Biochemist: The target is a ubiquitin-like protease family profile domain-containing protein from Eurotiomycetidae, possibly just one domain of it: MTSLPNQTCSAAAVRKVQNEILAGLPLNTLYVVLYVRTDPPIANDFHWGLYFHTDYSGGFKYHVKNPSTDGKGWLADHGRTGGLLKSNLLCVVNQIARVPGDKVAQIDPIMRSYDENLNAMHGITCRVWVLAITQKLMDKSIVHCSSVKDLEAECLSVGNGYMVEAVNSR

The starting binder is a nanobody, numbered sequentially along its chain: EVQLQASGGGLVQPGGSLRLSCAASGIIRRIYLESWYRQAPGKQREVVATILLGQLPSYQDSVEGRFTISRDMAKNTVYLQMNSLKPEDTAVYFCNAILRGRGLEEYWGQGTQVTVSS

Folding the sequences together gives this model.
């Protein structure tokens, strides 16, 4: 069989595969997630968040945002989601921990630990926030990596890899 | 035009290993889903392994633990590492990619034959 002509794939077929992959993820697993911001994408220019996969249909997304429309600065925007893999903008899903059952209850409080003081965080961005939370998770022996700096570099390398290909096709 | 080139098939004995490659070329935008399918003579084509964003794999039950799908971002190549091969793995293997362009755009590579026989 040779290469087929370009054709639009059914959204329903893709949704089925998305749901199967999501359901197959290991439970109680933490990920750093990155999203492209533009089309075409710009290297190193991502939205950063964390995802905690807690059941076969989804989990919790944790991130902070700075909506330009209200001028209130950085705000927490955490919540349950079943649609992580449905985002058109998702480009990185980087596993950082399998959370032991006896530490699961610690996750949500840690994720929310800066919520009352986001705008006091020096140089606050979504990325700075994710790395600060990840450091707290490392301090609690939930995440085991050599450093948040190495993790940042790994996530950017993965994200840039997918965007560089799109940029090069201009 | 995106083109997919599958390679790496061959004849091996039961218990052997092969690594299939699917190299993508052309204008590639935002790879989303990449899969290996197989079709044995007289059988329907079936999905063997899928990888989302080059990062999240899923496997058909009969190959889980034996096959590994992975992506090399630098080479735009998807691999299927096949270990502990069995005669029932004999098939033509095809790679497939779905990209996020203006919509979801699907591409197929040519098949590569895998034969597992003593």
């Amino acid at each position: 069989m040779t290469s087929l002509p370009n054709q639009t794939c059914s959204a329903a077929a893709v949704r089925k595969v998305q749901n199967e992959i999501l359901a197959g993820l290991p439970l109680n697993t933490l990920y750093v997630v990155l999203y492209v911001r533009t089309d075409p994408p710009i290297a190193n220019d991502f939205h950063w968040g964390l995802y905690f996969h807690t059941d076969y249909s989804g989990g919790f997304k944790y991130h902070v945002k700075n909506p330009s429309t209200d001028g209130k600065g950085w705000l927490a925007d955490h919540g349950r989601t079943g649609g992580l893999l449905k985002s058109n903008l998702l480009c990185v899903v980087n596993q950082i921990a399998r959370v032991p059952g006896d530490k699961v209850a610690q996750i949500d409080p840690i994720m929310r630990s800066y919520d009352e003081n986001l705008n006091a965080m020096h140089g606050i961005t979504c990325r700075v926030w994710v790395l600060a939370i990840t450091q707290k998770l490392m301090d609690k022996s939930i995440v085991h990596c050599s450093s948040v700096k190495d993790l940042e570099a790994e996530c950017l390398s993965v994200g840039n890899g997918y965007m560089v290909e799109a940029v090069n096709s201009r | 035009e995106v083109q997919l080139q599958a390679s790496g098939g061959g004849l091996v004995q039961p218990g052997g290993s092969l690594r299939l490659s699917c190299a993508a070329s052309g204008i590639i935008r935002r790879i989303y889903l990449e899969s290996w399918y197989r079709q044995a003579p007289g059988k329907q084509r079936e999905v063997v392994a899928t990888i989302l964003l080059g990062q999240l794999p899923s496997y058909q039950d009969s190959v889980e633990g034996r096959f590994t799908i992975s992506r090399d971002m630098a080479k735009n190549t998807v691999y299927l590492q096949m270990n502990s091969l069995k005669p029932e793995d004999t098939a033509v293997y095809f790679c497939n990619a779905i990209l996020r362009g203006r919509g979801l755009e699907e591409y197929w590579g040519q098949g590569t034959q895998v034969t597992v026989s003593s």

Where do they meet?

Structural biologist: Every structure and binding outcome here is predicted by computer, not measured. The binder's CDR1 lies against the target helix bearing Val14, Val17 and Gln18. CDR2 meets target Ile21, Leu85, Tyr162 and the stretch from Leu90 to Val93. CDR3 follows the target's N-terminal loop around Cys9 and reaches its Asn88.

Biochemist: What would you anticipate from Gly54Pro in CDR2 with Arg100Ile in CDR3?

Structural biologist: A large decline in predicted binding. The backbone hydrogen bonds from binder positions 53 and 54 to target Tyr162 disappear, perhaps because proline constrains the turn. Ile100 still touches target Asn88 but cannot replace arginine's hydrogen bond. The starting design remains the incumbent, our best so far.

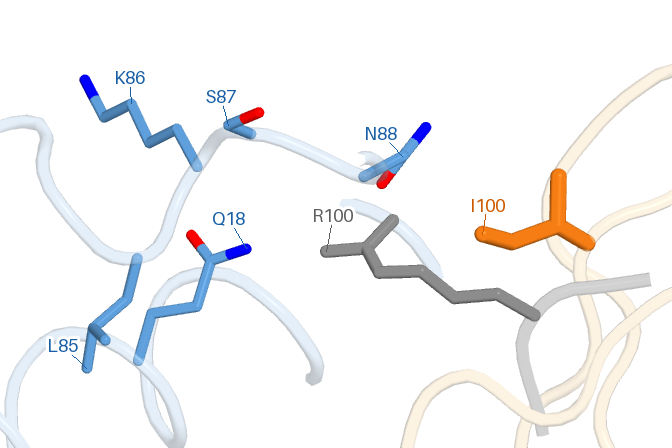
Arg100Ile near target Ser87 and Asn88, with the old side chain gray, the new one orange and target residues blue. In every panel, a dashed line is a polar contact in that particular model; the text counts only contacts that most of the models share.

Biochemist: How does Leu33Phe in CDR1 with Gln55Met in CDR2 compare?

Structural biologist: It is predicted to bind worse. Phe33 extends beyond target Val17 to Val14, Gln18 and Ile21. Met55, however, gives up glutamine's hydrogen bonds to the backbone of target Cys91 and Val93. The added nonpolar contact may not repay that loss.

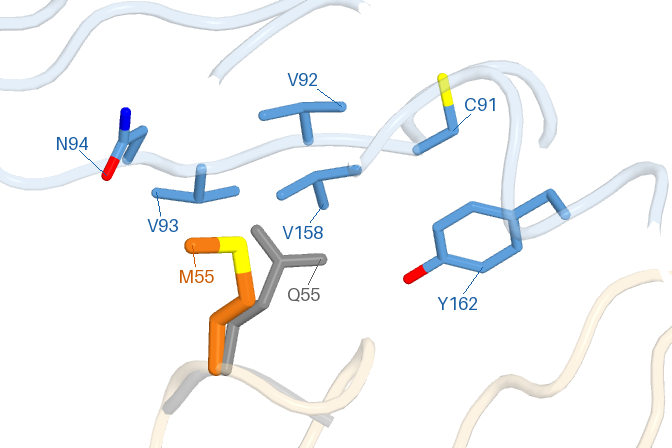
Gln55Met beside target Cys91, Val92, Val93 and Asn94.

Biochemist: Is Ser58Lys in CDR2 with Glu105Arg in CDR3 harmful or helpful?

Structural biologist: Helpful, by prediction, and this becomes the incumbent. Serine only grazes target Ile21, whereas the longer lysine lies against it and forms a salt bridge with target Glu20. Position 105 just brushes target Gln7 either way. Lysine offers the likelier explanation, though it is not isolated.

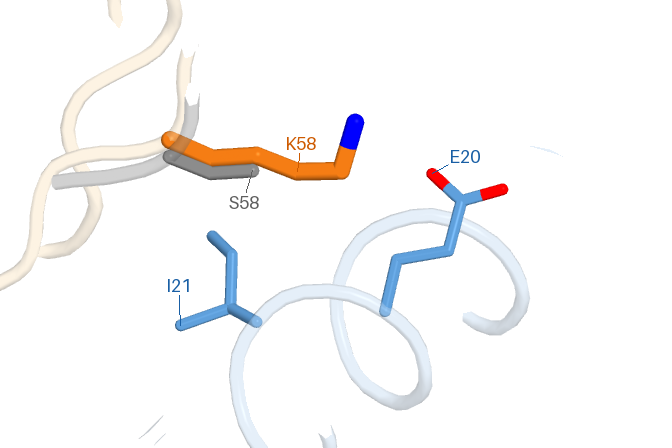
Ser58Lys beside target Glu20 and Ile21.

Biochemist: What affinity change is expected for Tyr32Glu in CDR1 with Leu56Gln in CDR2?

Structural biologist: A large predicted decrease, with no reliable placement of the binder. In the incumbent, Tyr32 covers target Val14 and hydrogen-bonds to Gln18 and the Leu85 backbone, while Leu56 nestles among target Ile21, Leu25 and Val93. Burying charged or polar replacements on those greasy surfaces is probably costly.

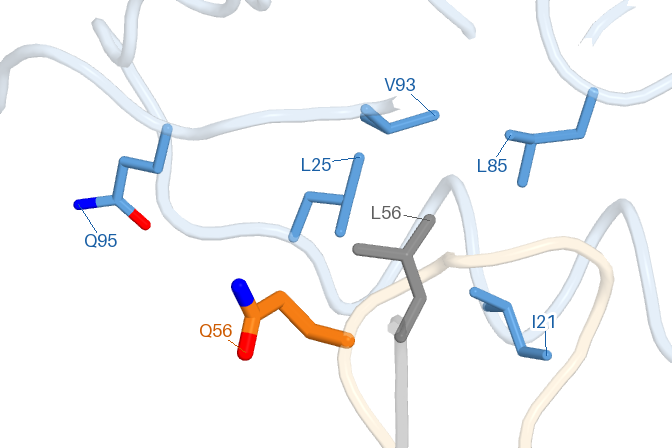
Leu56Gln near target Ile21, Leu25 and Val93, with the variant overlaid on the earlier design's pose.

Biochemist: Could Gly26Glu in CDR1 with Leu53Lys in CDR2 boost binding?

Structural biologist: No, the prediction is weaker binding. Position 26 goes from a glancing contact to nothing steady. Lys53 hydrogen-bonds to the backbone of target Ser87 and Leu90, but loses leucine's nonpolar contact with Cys91 and Tyr162. Binder Arg100 also loses its bond to target Ser87, so the positive side chains may compete.

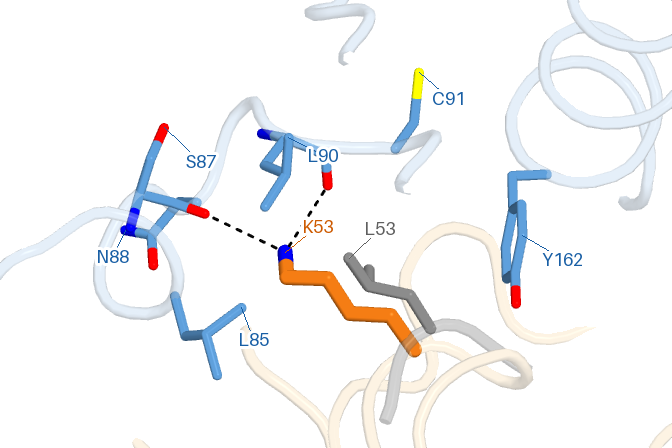
Leu53Lys among target Ser87, Leu90, Cys91 and Tyr162.

Biochemist: And if you tried Arg30Phe in CDR1 with Gln55Ser?

Structural biologist: Essentially no predicted change, so the incumbent stays. Position 30 trades a salt bridge with target Asp39 and a bond to the Asn88 backbone for contact with Pro41 and a backbone bond to Tyr162. Ser55 keeps only the bond to target Val93. Gains and losses may cancel.

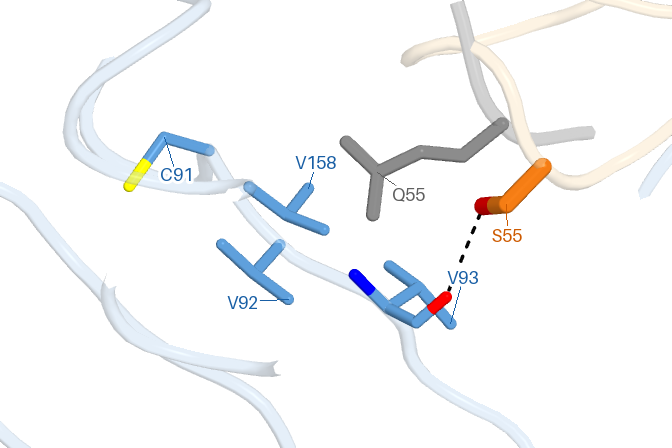
Gln55Ser beside target Cys91, Val92, Val93 and Val158.

Biochemist: How does Leu53Ile with Arg100Tyr measure up?

Structural biologist: Far worse in the prediction, which finds no trustworthy arrangement of the complex. Isoleucine branches nearer the backbone and may fit poorly against target Leu90, Cys91 and Tyr162. Tyrosine is unlikely to reproduce arginine's hydrogen bonds to target Ser87 and Asn88. Either could be responsible.

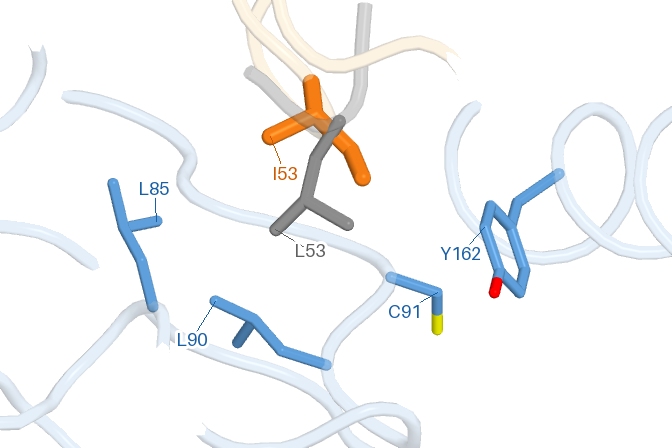
Leu53Ile near target Leu90, Cys91 and Tyr162.

Biochemist: Does Arg30Gly with Leu104Tyr in CDR3 help or harm?

Structural biologist: It helps predicted binding and becomes the incumbent. Tyr104 keeps the backbone bond to target Cys9 and the contact with Val14, and its broader ring also covers Cys9 and Ala11. That plausibly offsets losing the salt bridges from binder Arg30 to target Asp39 and from binder Lys58 to target Glu20.

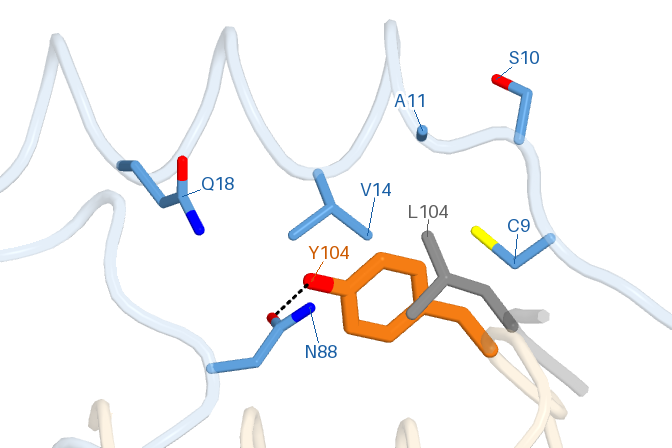
Leu104Tyr beside target Cys9, Ala11 and Val14.

Biochemist: What is expected of Leu52Ile in CDR2 with Arg105Phe?

Structural biologist: A decrease in computed affinity. Ile52 holds target Ile21 but no longer reaches Leu85. Phe105 loses the hydrogen bond arginine makes to target Asn6 in the incumbent, and merely skims Gln7 and Thr8. Both losses could contribute.

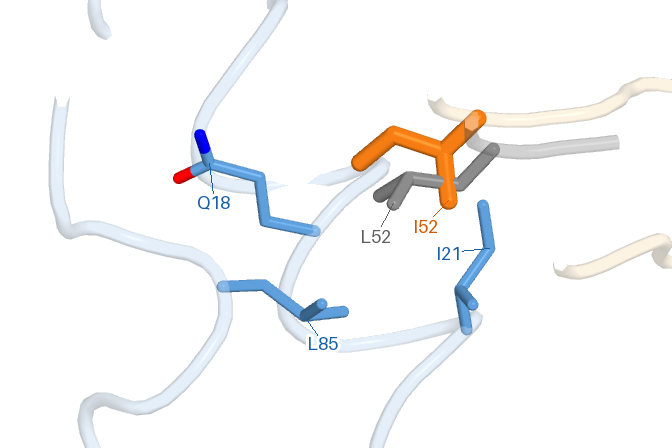
Leu52Ile near target Ile21 and Leu85.

Biochemist: Could Leu53Phe with Gly101Ile in CDR3 strengthen binding?

Structural biologist: No, it is expected to weaken it. Phe53 retains target Leu90 but loses Cys91 and the backbone bond to Tyr162, suggesting the ring is an awkward fit. Binder Arg100 lets go of the target's Leu90 backbone, and Ile101 finds no lasting partner.

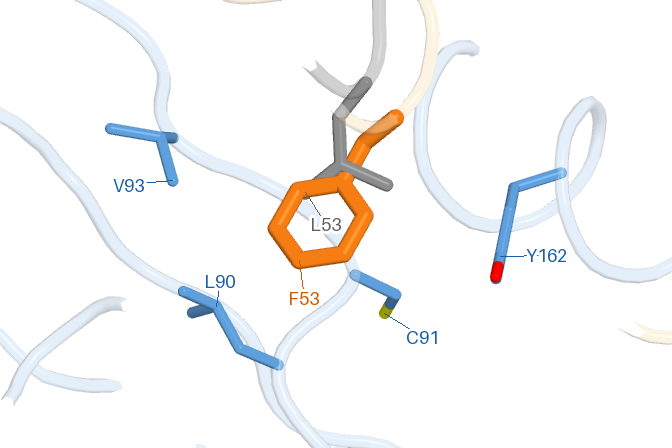
Leu53Phe among target Leu90, Cys91 and Tyr162.

Biochemist: What do you anticipate for Gly54Val with Arg102Leu in CDR3?

Structural biologist: A decline in modelled binding. Like proline, valine at 54 loses the backbone bond to target Tyr162, so this turn may need glycine's flexibility. Arg102 hardly meets the target, and leucine there makes no stable contact.

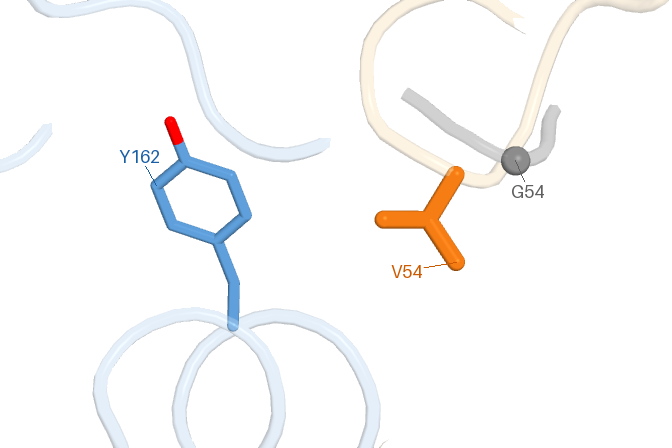
Gly54Val beside target Tyr162.

Biochemist: How does Gly30Tyr with Leu56Tyr compare with the incumbent?

Structural biologist: It is predicted to bind far worse. Tyr30 gains contacts with target Val36, Thr38, Asp39 and Pro41. Tyr56 bonds to the target's Val93 backbone but loses Ile21, while binder Gln55 slips off target Val92 and Lys58 off Ile21. The bulkier ring may unseat CDR2.

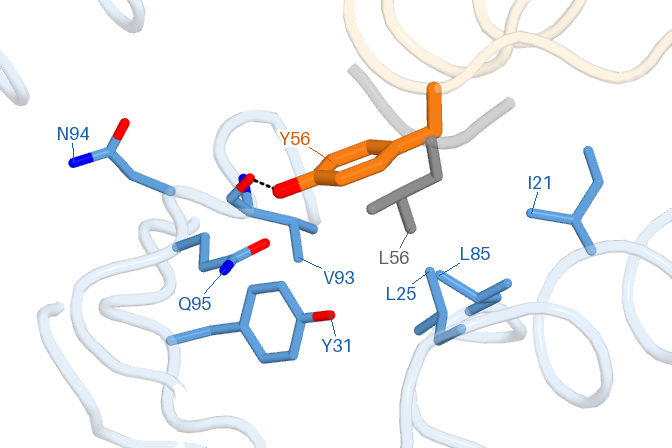
Leu56Tyr among target Ile21, Leu25 and Val93.

Biochemist: Is Pro57Thr in CDR2 with Ile98Val in CDR3 harmful or helpful?

Structural biologist: Helpful in the prediction, making it the incumbent. Their own contacts don't explain it: position 57 has no steady partner, and 98 only grazes target Cys9 and Val14, before and after. Binder Leu56 gains target Leu85 and Arg100 gains target Val164, so the loops may settle better.

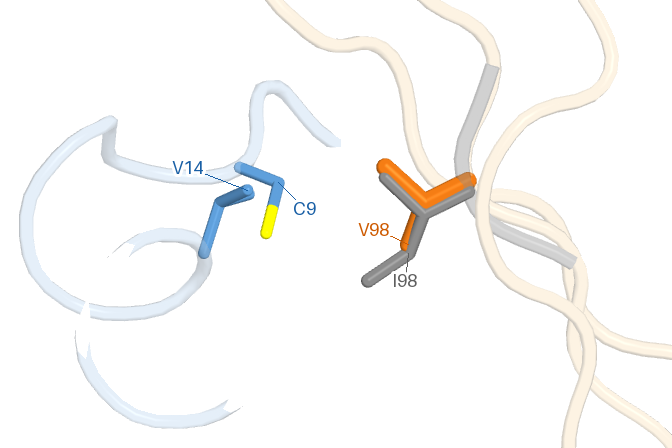
Ile98Val near target Cys9 and Val14.

Biochemist: What affinity change do you expect from Ile31Val in CDR1 with Tyr104Leu?

Structural biologist: A predicted decrease. The shorter Val31 scarcely reaches target Tyr162, which isoleucine rests against. Leu104 keeps target Cys9 and Val14 but loses Ala11 and the hydrogen bond tyrosine makes to Asn88 in the incumbent. Both side chains may simply be too small.

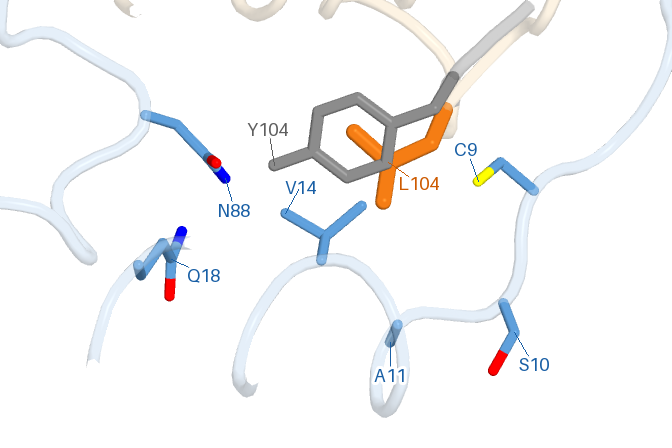
Tyr104Leu near target Cys9, Ala11, Val14 and Asn88.

Biochemist: Could Leu53Val with Tyr104Gly improve binding?

Structural biologist: No, predicted binding falls sharply and the binder shifts position. Val53 has a backbone bond to target Tyr162 but none of leucine's side-chain contacts, and Gly104 no longer engages the target. Trimming both probably leaves too little to anchor the loops.

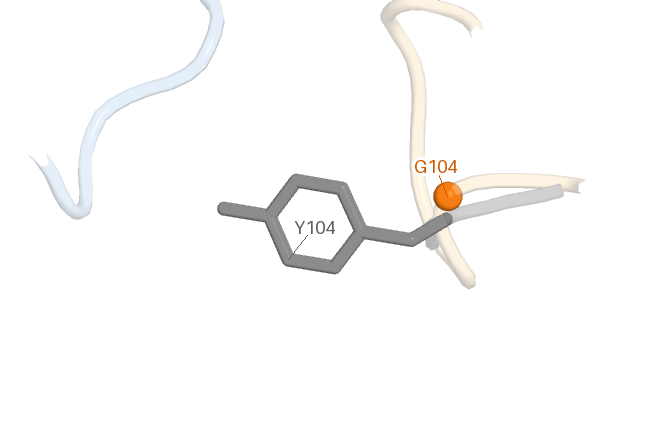
Tyr104Gly, with the old binder overlaid on the new pose and no target residue close enough to draw.

Biochemist: And what would you anticipate from Gly101Asn with Tyr104Ala?

Structural biologist: A large predicted decline. Ala104 preserves the backbone bond to target Cys9 but loses the ring's contacts, suggesting that bond alone is insufficient. Asn101 only brushes target Asn88, and binder Ile31, Leu53 and Arg100 all lose contacts with target Tyr162.

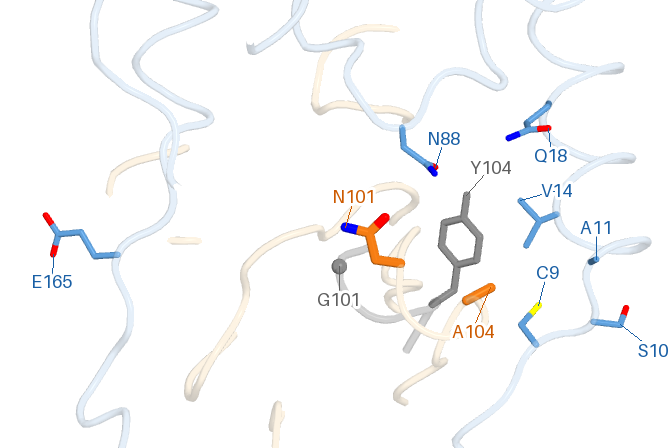
Tyr104Ala and Gly101Asn, with target Cys9, Ala11, Val14 and Asn88.

Biochemist: Which design comes out best?

Structural biologist: The one carrying Arg30Gly, Pro57Thr, Ser58Lys, Ile98Val, Leu104Tyr and Glu105Arg. It has a confidently modelled interface and is predicted to bind far better than the start: EVQLQASGGGLVQPGGSLRLSCAASGIIRGIYLESWYRQAPGKQREVVATILLGQLTKYQDSVEGRFTISRDMAKNTVYLQMNSLKPEDTAVYFCNAVLRGRGYREYWGQGTQVTVSS

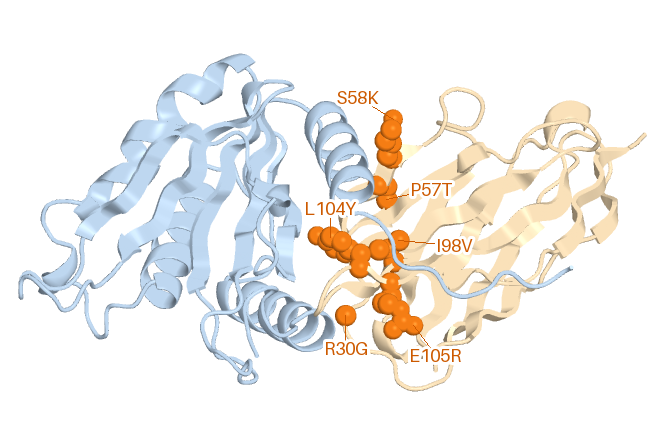
The final complex, target pale blue and binder pale orange, with side chains that differ from the start as orange spheres.

Biochemist: So what does this target want from a binder?

Structural biologist: Substitutions come in pairs here, so individual preferences are inferences. The predictions favor a close-fitting nonpolar CDR2: Leu52 against target Ile21, Leu53 against target Leu90, Cys91 and Tyr162, and Leu56 among target Ile21, Leu25, Leu85 and Val93. Gly54 suits the turn, a hydrogen-bonding side chain at 55 suits the target strand's backbone, and Lys58 has the reach for target Glu20 and Ile21.

In CDR1, they favor Ile31 against target Tyr162 and Tyr32 at target Val14 and Gln18, while position 30 needs no side chain. In CDR3, they favor Arg100 bonding to the target backbone around Asn88, and Tyr104 covering target Cys9, Ala11 and Val14.

They argue against shrinking 104, replacing Gly54 or Arg100, and exchanging the CDR2 leucines for polar, aromatic or beta-branched residues. Extra contacts alone are a poor guide when they come at the expense of these.